# Side-chain replacements in a minibinder against 7,8-dihydroneopterin aldolase

The target is 7,8-dihydroneopterin aldolase from a Bacteroidales bacterium.

Target sequence: MAIIEIERMHFYAHHGCYEEERVIGTYFTVDCKLDCDVRFAAKEDDLNKTVNYQTVYTLIQVELKKTSLLLEHIAYRIIKKIQAQFPQIKHVEVKISKLNPPMGGKIGAVSVTLSDKDID

Starting binder sequence: GLLSEEELKRYRKIIEETIREFKEKKGDDYTPEDVGKAFQEVLRRIGRKFSKEELDVIKREFSYLQYKIMNQ

Structure prediction before any mutation:
């Protein structure tokens, strides 16, 4: 079993419970962790036998463009899209971070981590 | 693109100054509603009308500078 990670994917997007957030937008990061069997792809040097991380990034990008109220909802949609595209994945974990949110104090990020165990 | 380099330079200065003013006045009480008020004040200070596409550029510039200032 191997773990494929795509870390610190940066997006400008329009998510949040405040109308101002959905109008103006701000910056988010996504971290994605996938458990999959890559032994055959590793032995055979076969791209078709592993998870294409470019495809994963594109799926995440599409979901990040869909304005949402809750970070949990974005994470849920991403997990479901990854599972649908790559049925061979045994575990999916997604972390969504809203960077430097204006919440009254100095806060580096507010994050939600969700996995397939949490929603299946 | 849509806005000249000279216009963008001027707008970035206005954006940065306005955000710092609101953040300084509000301190720990600076909220997304205050971010919205700061954005409206930026538009007022620039004083020209923008197309929808130009406004999207201003929103991106505002969001970037807001992010940078909050990250100080």
């Amino acid at each position: 079993m191997a773990i494929i990670e795509i870390e610190r994917m940066h997006f400008y997007a329009h998510h949040g419970c405040y109308e101002e957030e959905r109008v103006i937008g701000t910056y988010f990061t996504v971290d994605c962790k996938l458990d999959c069997d890559v032994r055959f792809a590793a032995k055979e040097d076969d791209l078709n036998k592993t998870v294409n991380y470019q495809t994963v990034y594109t799926l995440i990008q599409v979901e990040l463009k869909k304005t949402s109220l809750l970070l949990e909802h974005i994470a849920y949609r991403i997990i479901k899209k990854i599972q649908a595209q790559f049925p061979q994945i045994k575990h999916v974990e997604v972390k969504i971070s809203k960077l430097n949110p204006p919440m009254g104090g100095k806060i580096g990020a507010v994050s939600v981590t969700l996995s397939d165990k949490d929603i299946d | 693109g849509l806005l000249s380099e000279e216009e963008l330079k001027r707008y970035r200065k206005i954006i940065e100054e306005t955000i710092r003013e609101f953040k300084e006045k509000k301190g720990d009480d600076y909220t997304p509603e205050d971010v919205g008020k700061a954005f409206q004040e930026v538009l007022r200070r620039i004083g020209r009308k923008f197309s929808k596409e130009e406004l999207d550029v201003i929103k991106r510039e505002f969001s970037y500078l807001q992010y940078k200032i909050m990250n100080q």

All structures and binding effects described here are computed, and only experiments could confirm them.

## Helix 3 and the C-terminus

The first candidate, Tyr67→Arg in binder helix 3, comes out behind the starting design in the prediction. Tyr67 lies against target Tyr27, Leu99 and Asn100, and its backbone hydrogen-bonds to Asn100. An aromatic ring probably suits this partly nonpolar patch better than a flexible, charged side chain, but the candidate cannot be placed reliably on the target.

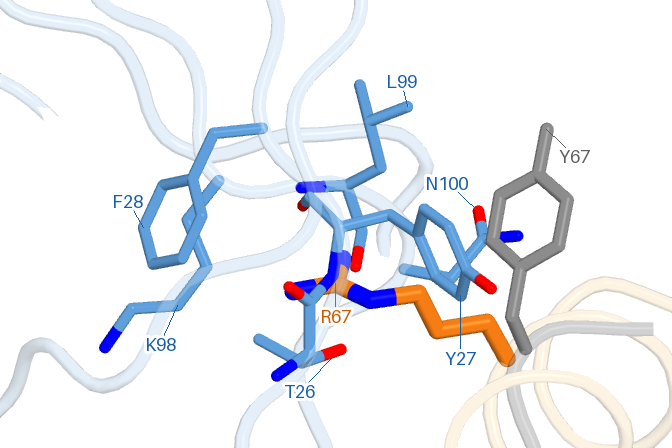
Tyr67→Arg overlaid on the earlier pose near target Tyr27, Leu99 and Asn100, with the old side chain gray, the new one orange and target residues blue. The close-ups each come from a single predicted structure, whose polar contacts are dashed; the description keeps to bonds found in a majority of the models.

Pairing Lys59→Glu in helix 3 with Gln72→Met at the C-terminus puts the next candidate far behind. Lys59 touches target Val23 and hydrogen-bonds to its backbone, whereas Gln72 only grazes target Lys106. A glutamate side chain cannot donate that bond, although the new binding geometry is uncertain and this candidate does not separate the replacements.

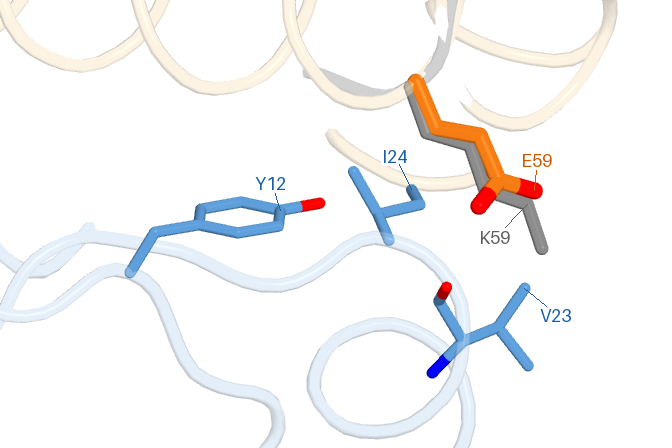
Lys59→Glu overlaid on the earlier pose, beside target Tyr12, Val23 and Ile24.

## Helix 2 and the N-terminus

Leu2→Pro in the N-terminal loop, together with Val35→Phe in helix 2, comes out ahead in the prediction, and both are carried forward. Position 2 has no lasting target contact with either residue. Val35 meets only target Pro102, while Phe35 also reaches Glu20, Ile24 and Thr26.

Elsewhere, binder Asp28 gains a backbone hydrogen bond with target Gly105. Binder Pro32 and Met70 lose contact with target Glu21 and Pro102, respectively, and binder Tyr67 loses its bond to Asn100. The larger ring plausibly helps by bridging separate stretches of the target, but a contribution from Pro2 cannot be excluded.

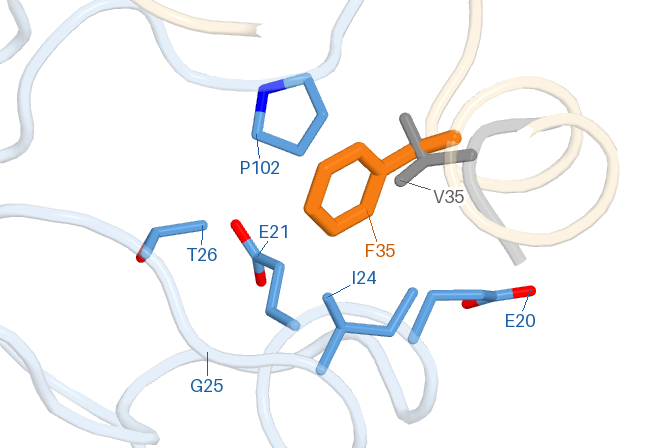
Val35→Phe among target Glu20, Ile24, Thr26 and Pro102.

## The target-facing sides of helices 2 and 3

On this new background, Tyr67→Arg falls far behind the best design so far. The tyrosine rests on target Leu99 and Asn100, and the arginine version again yields no dependable arrangement. Loss of the ring's packing is a likely cause.

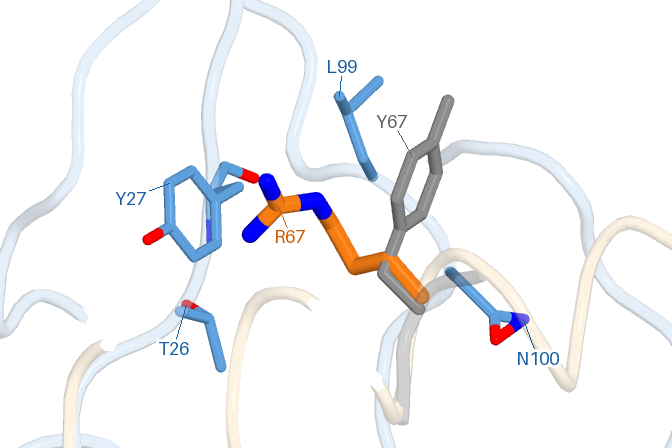
Tyr67→Arg overlaid on the earlier pose, near target Tyr27, Leu99 and Asn100.

Lys59→Glu alone also comes out far behind. Here the lysine bonds to the backbone of target Val23 and lies along Ile24, while the glutamate's contacts cannot be assigned with confidence. This replacement is thus damaging without Met72, perhaps because a shorter, acidic side chain offers neither the donor group nor the same hydrocarbon reach.

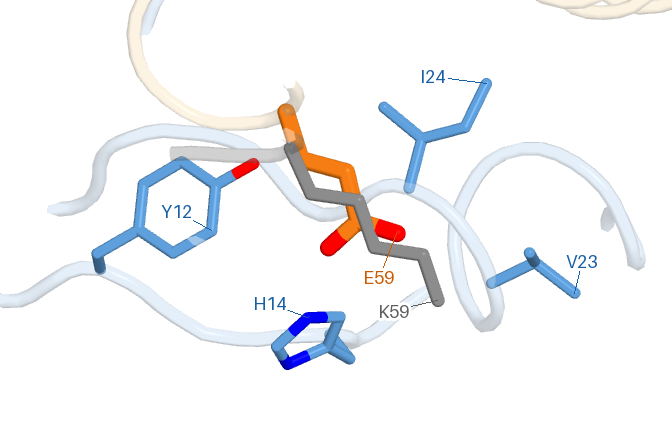
Lys59→Glu with target Tyr12, His14, Val23 and Ile24.

With Gly36→His in helix 2 and Tyr67→Arg, the candidate trails by a wide margin in the prediction. Gly36 only brushes target Glu20 and Ile24, and Tyr67 covers Leu99 and Asn100. No trustworthy placement emerges for the new residues. Since Arg67 alone is already very costly here, the effect of histidine remains unknown.

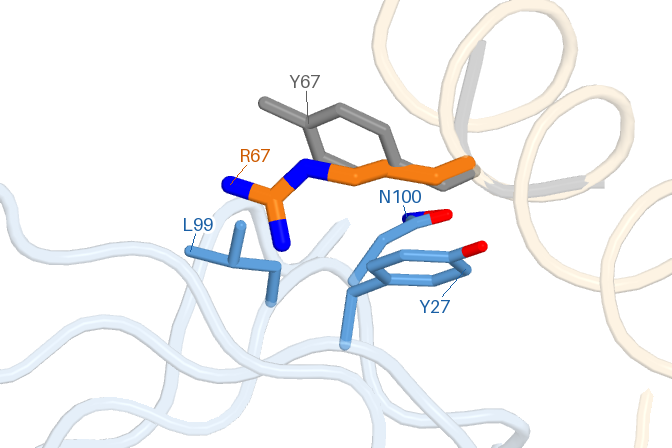
Tyr67→Arg from the paired replacement, overlaid on the earlier pose beside target Tyr27, Leu99 and Asn100.

Ser63→Trp, in the middle of helix 3, lands far behind. Serine hydrogen-bonds to the backbone of target Gly25 and touches Tyr27. Tryptophan gives up that bond and spreads over target Tyr12, Thr26, Tyr27 and Leu99. Meanwhile, binder Tyr30 and Pro32 lose target Pro102, and binder Asp28 loses its bond to Gly105. The bulky ring appears to gain local packing at the expense of the fit elsewhere.

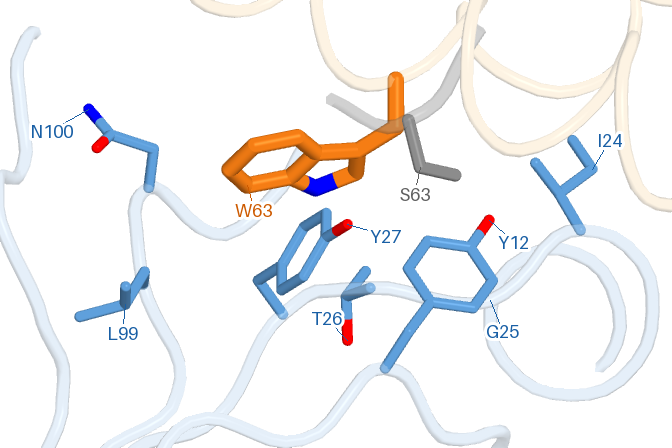
Ser63→Trp among target Tyr12, Gly25, Thr26, Tyr27 and Leu99.

The combination of Phe39→Asn in helix 2 and Lys59→Arg comes out behind. Asn39 still touches target Ile24, though with a smaller, more polar surface than phenylalanine. Arg59 contacts target Val23 and Ile24 but lacks lysine's bond to the Val23 backbone, despite keeping the positive charge. Either change could account for the result.

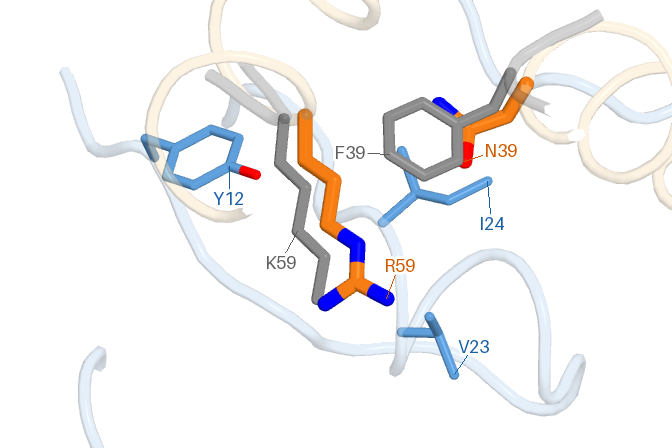
Phe39→Asn and Lys59→Arg beside target Tyr12, Val23 and Ile24.

The prediction places Phe62→Leu, in helix 3, behind the best design so far. Both side chains contact target Ile24, but the surrounding interface shifts. Binder Tyr30 gains target Met103, and binder Lys59 and Ser63 gain hydrogen bonds to target Tyr12. Binder Phe35 loses target Glu20 and Thr26, and binder Asp28 loses its bond to Gly105. The smaller leucine may seat the helices less favorably.

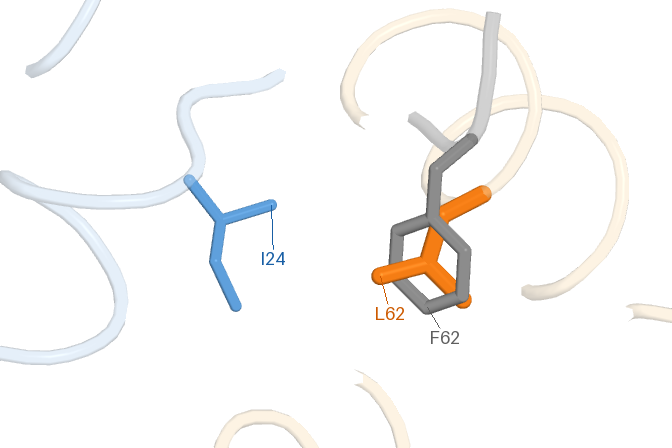
Phe62→Leu next to target Ile24.

## Along helix 3

Asn71→Leu, at the end of helix 3, comes out ahead and joins the best design so far. Asparagine touches only target Asn100, whereas leucine also reaches Lys106 and Gly108. Its nonpolar surface probably fits better against this target loop, where lysine offers a long hydrocarbon stem. The predicted gain comes despite the loss of binder Asp28's bond to target Gly105.

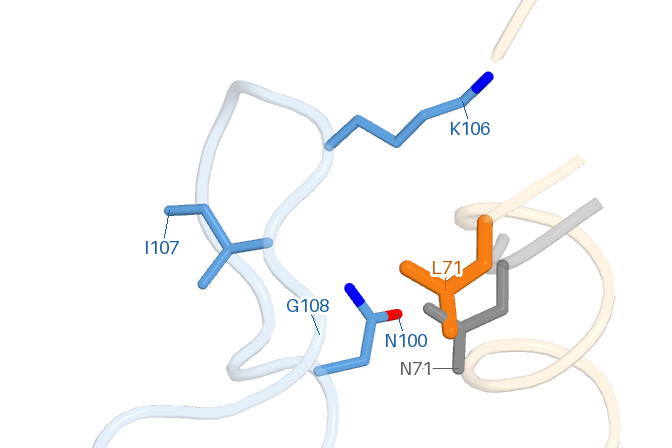
Asn71→Leu with target Asn100, Lys106, Ile107 and Gly108.

Arg60→Lys with Ser63→Ala, both in helix 3, falls behind in the prediction. Lys60 preserves arginine's packing against target Tyr12 and its backbone hydrogen bond to Tyr27. Ala63 touches target Tyr12 and Tyr27 but has no hydroxyl to bond with Gly25. That missing bond is the more obvious explanation, although neither replacement is tested alone.

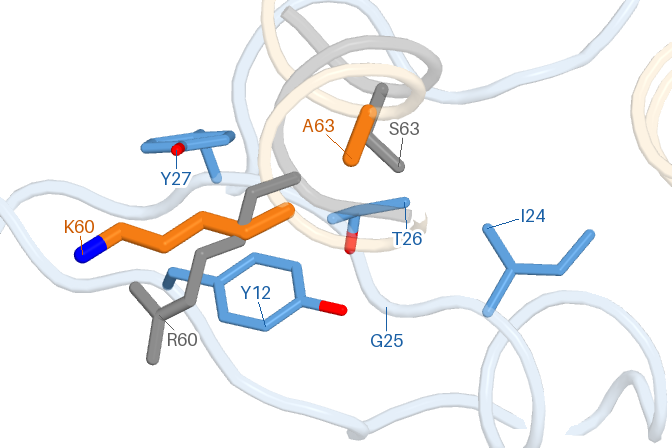
Arg60→Lys and Ser63→Ala near target Tyr12, Gly25 and Tyr27.

The charge reversal Arg60→Glu likewise comes out behind. Glutamate stays against target Tyr12, but the bond from its backbone to Tyr27 disappears. Binder Ser63 gains contact with Tyr12, and binder Leu71 loses target Gly108. Because the lost bond belongs to the main chain, the side chain may act indirectly through the position of the helix.

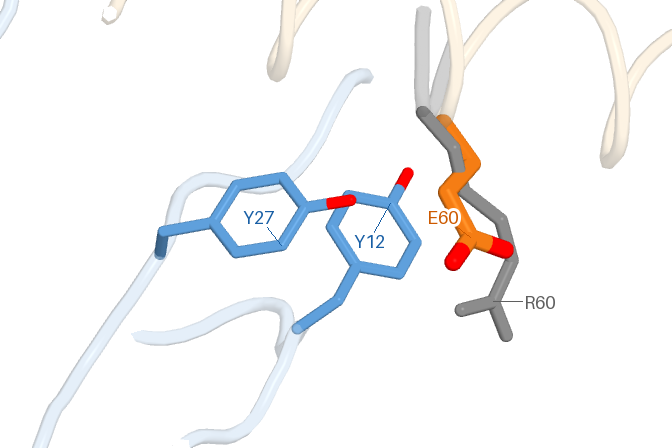
Arg60→Glu beside target Tyr12 and Tyr27.

## Charged positions on helices 2 and 3

Glu33→Lys, early in helix 2, comes out about level in the prediction and is not kept. Glutamate scarcely reaches target Glu20, while lysine packs against it and forms a salt bridge. The attraction may be offset by the cost of taking charged groups out of water and restraining a flexible side chain.

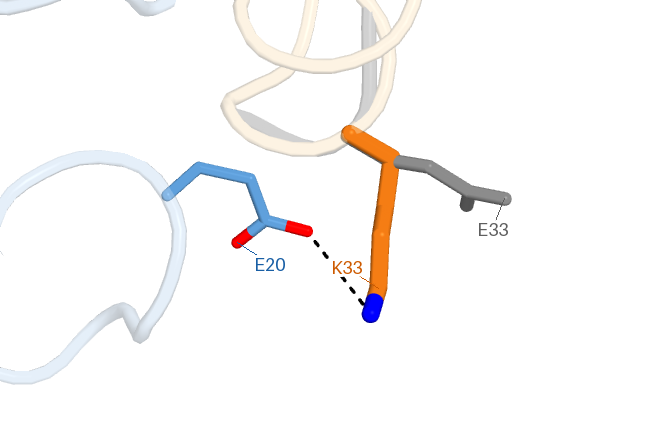
Glu33→Lys next to target Glu20.

Combining Arg60→Glu with Tyr67→Arg leaves the candidate behind. Glu60 retains contact with target Tyr12, and this time its backbone bonds to both Tyr12 and Tyr27. Arg67 keeps tyrosine's contacts with target Leu99 and Asn100 and adds a hydrogen bond to Asn100. Binder Tyr30 gains target Met103, while binder Leu71 loses Gly108. These contacts do not readily explain the result, though each replacement also trails when made alone.

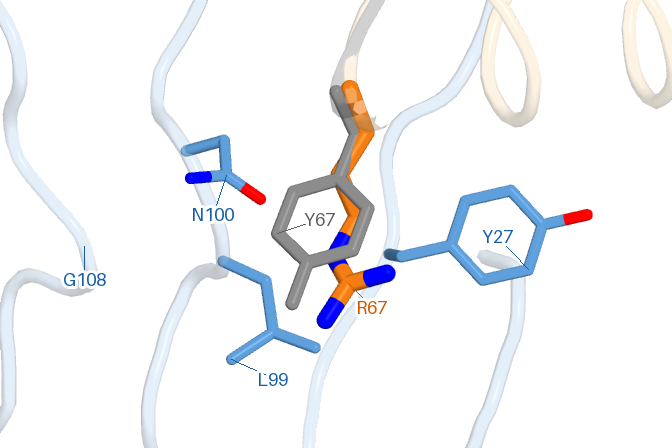
Tyr67→Arg with target Tyr27, Leu99, Asn100 and Gly108.

## Helix 1 and its connection to helix 2

Ile19→Val, in helix 1, moves ahead in the prediction and is carried forward. Neither residue makes a persistent target contact. Binder Tyr30 gains target Met103, and the backbone of binder Ser63 bonds to target Asn100. Binder Leu71 loses Asn100, and binder Gln72 loses a backbone bond to target Lys106. Shortening the side chain may adjust packing within the binder, but the contacts give no direct explanation.

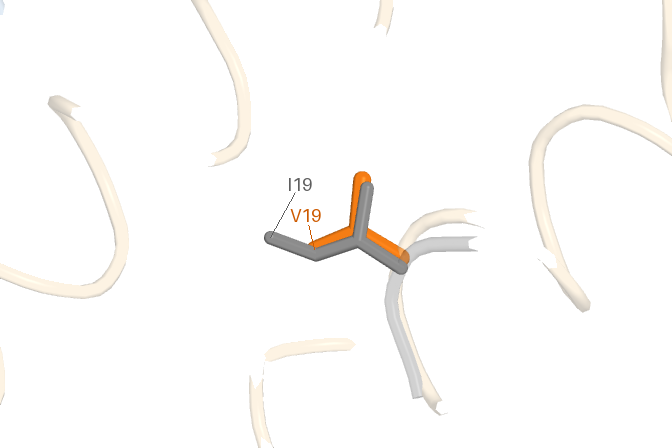
Ile19→Val, with no target residue close enough to be drawn.

Gly27→Asp, in the loop before helix 2, comes out behind. Glycine lightly touches target Gly104 and Gly105, whereas aspartate holds no stable contact. Binder Pro32 loses target Pro102, and binder Ser63 and Gln66 lose bonds to target Asn100. Binder Leu71 and Gln72 regain their interactions with Asn100 and Lys106, respectively. The loop may need glycine's small size or backbone freedom.

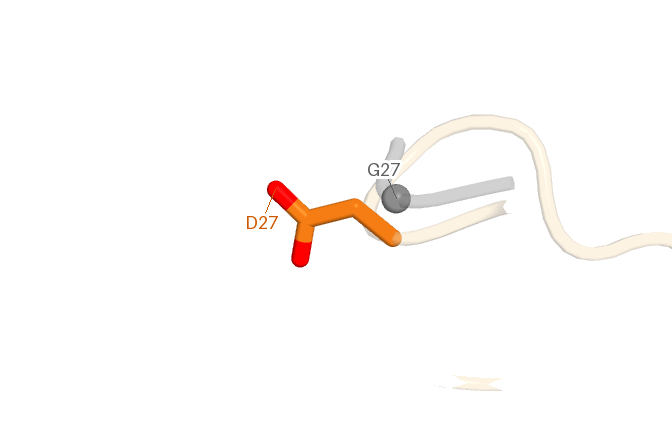
Gly27→Asp, with no target residue near enough to appear.

With Pro32→Lys at the start of helix 2, the candidate comes out far behind. Proline sits against target Tyr18 and Pro102. Lysine keeps Tyr18, reaches target Glu20 and trades the Pro102 packing for a bond between backbones. Binder Asp28, Leu71 and Gln72 recover earlier interactions, but binder Tyr30 loses target Met103, and binder Ser63 and Gln66 lose bonds to target Asn100. Proline's rigid ring probably both shapes the start of the helix and suits the neighboring target rings.

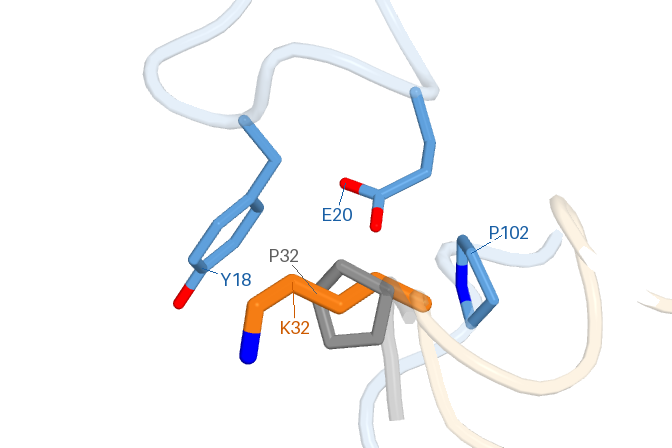
Pro32→Lys with target Tyr18, Glu20 and Pro102.

## The interface as a whole

The best design overall carries Leu2→Pro, Ile19→Val, Val35→Phe and Asn71→Leu. It comes out far ahead of the starting design in the prediction, and its interface is modelled with confidence.

Final binder sequence: GPLSEEELKRYRKIIEETVREFKEKKGDDYTPEDFGKAFQEVLRRIGRKFSKEELDVIKREFSYLQYKIMLQ

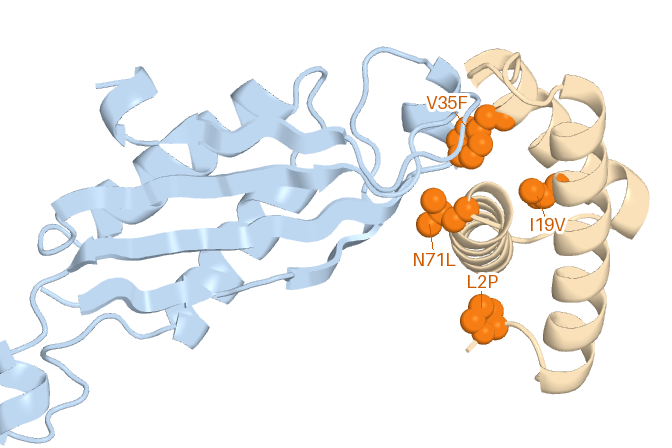
The whole final complex, with the target pale blue, the binder pale orange and side chains that differ from the start as orange spheres.

The predictions favor a binder that covers target Ile24 and Pro102 with rings. Binder Phe35 bridges them, Phe39 and Phe62 rest on Ile24, and Tyr30 and Pro32 lie against Pro102, with Tyr30 also bonding to the Gly104 backbone. Along helix 3, the favored design places Arg60 at target Tyr12, Tyr64 at Tyr27, an aromatic Tyr67 at Leu99 and Asn100, and a nonpolar Leu71 at Lys106.

The favored polar side chains are hydrogen-bond partners of suitable reach: binder Lys59 for the backbone of target Val23, a small Ser63 for the Gly25 backbone and Asn100, and Gln66 for Asn100. Outside the main contact surface, the predictions prefer valine at binder position 19 and glycine at 27.

They disfavor acidic residues at binder positions 27, 59 and 60, tryptophan's bulk at 63, leucine at 62, arginine at 67 and lysine at 32. Added local contacts, even a salt bridge, do not by themselves improve predicted binding, so each replacement is best judged by its effect on the whole interface.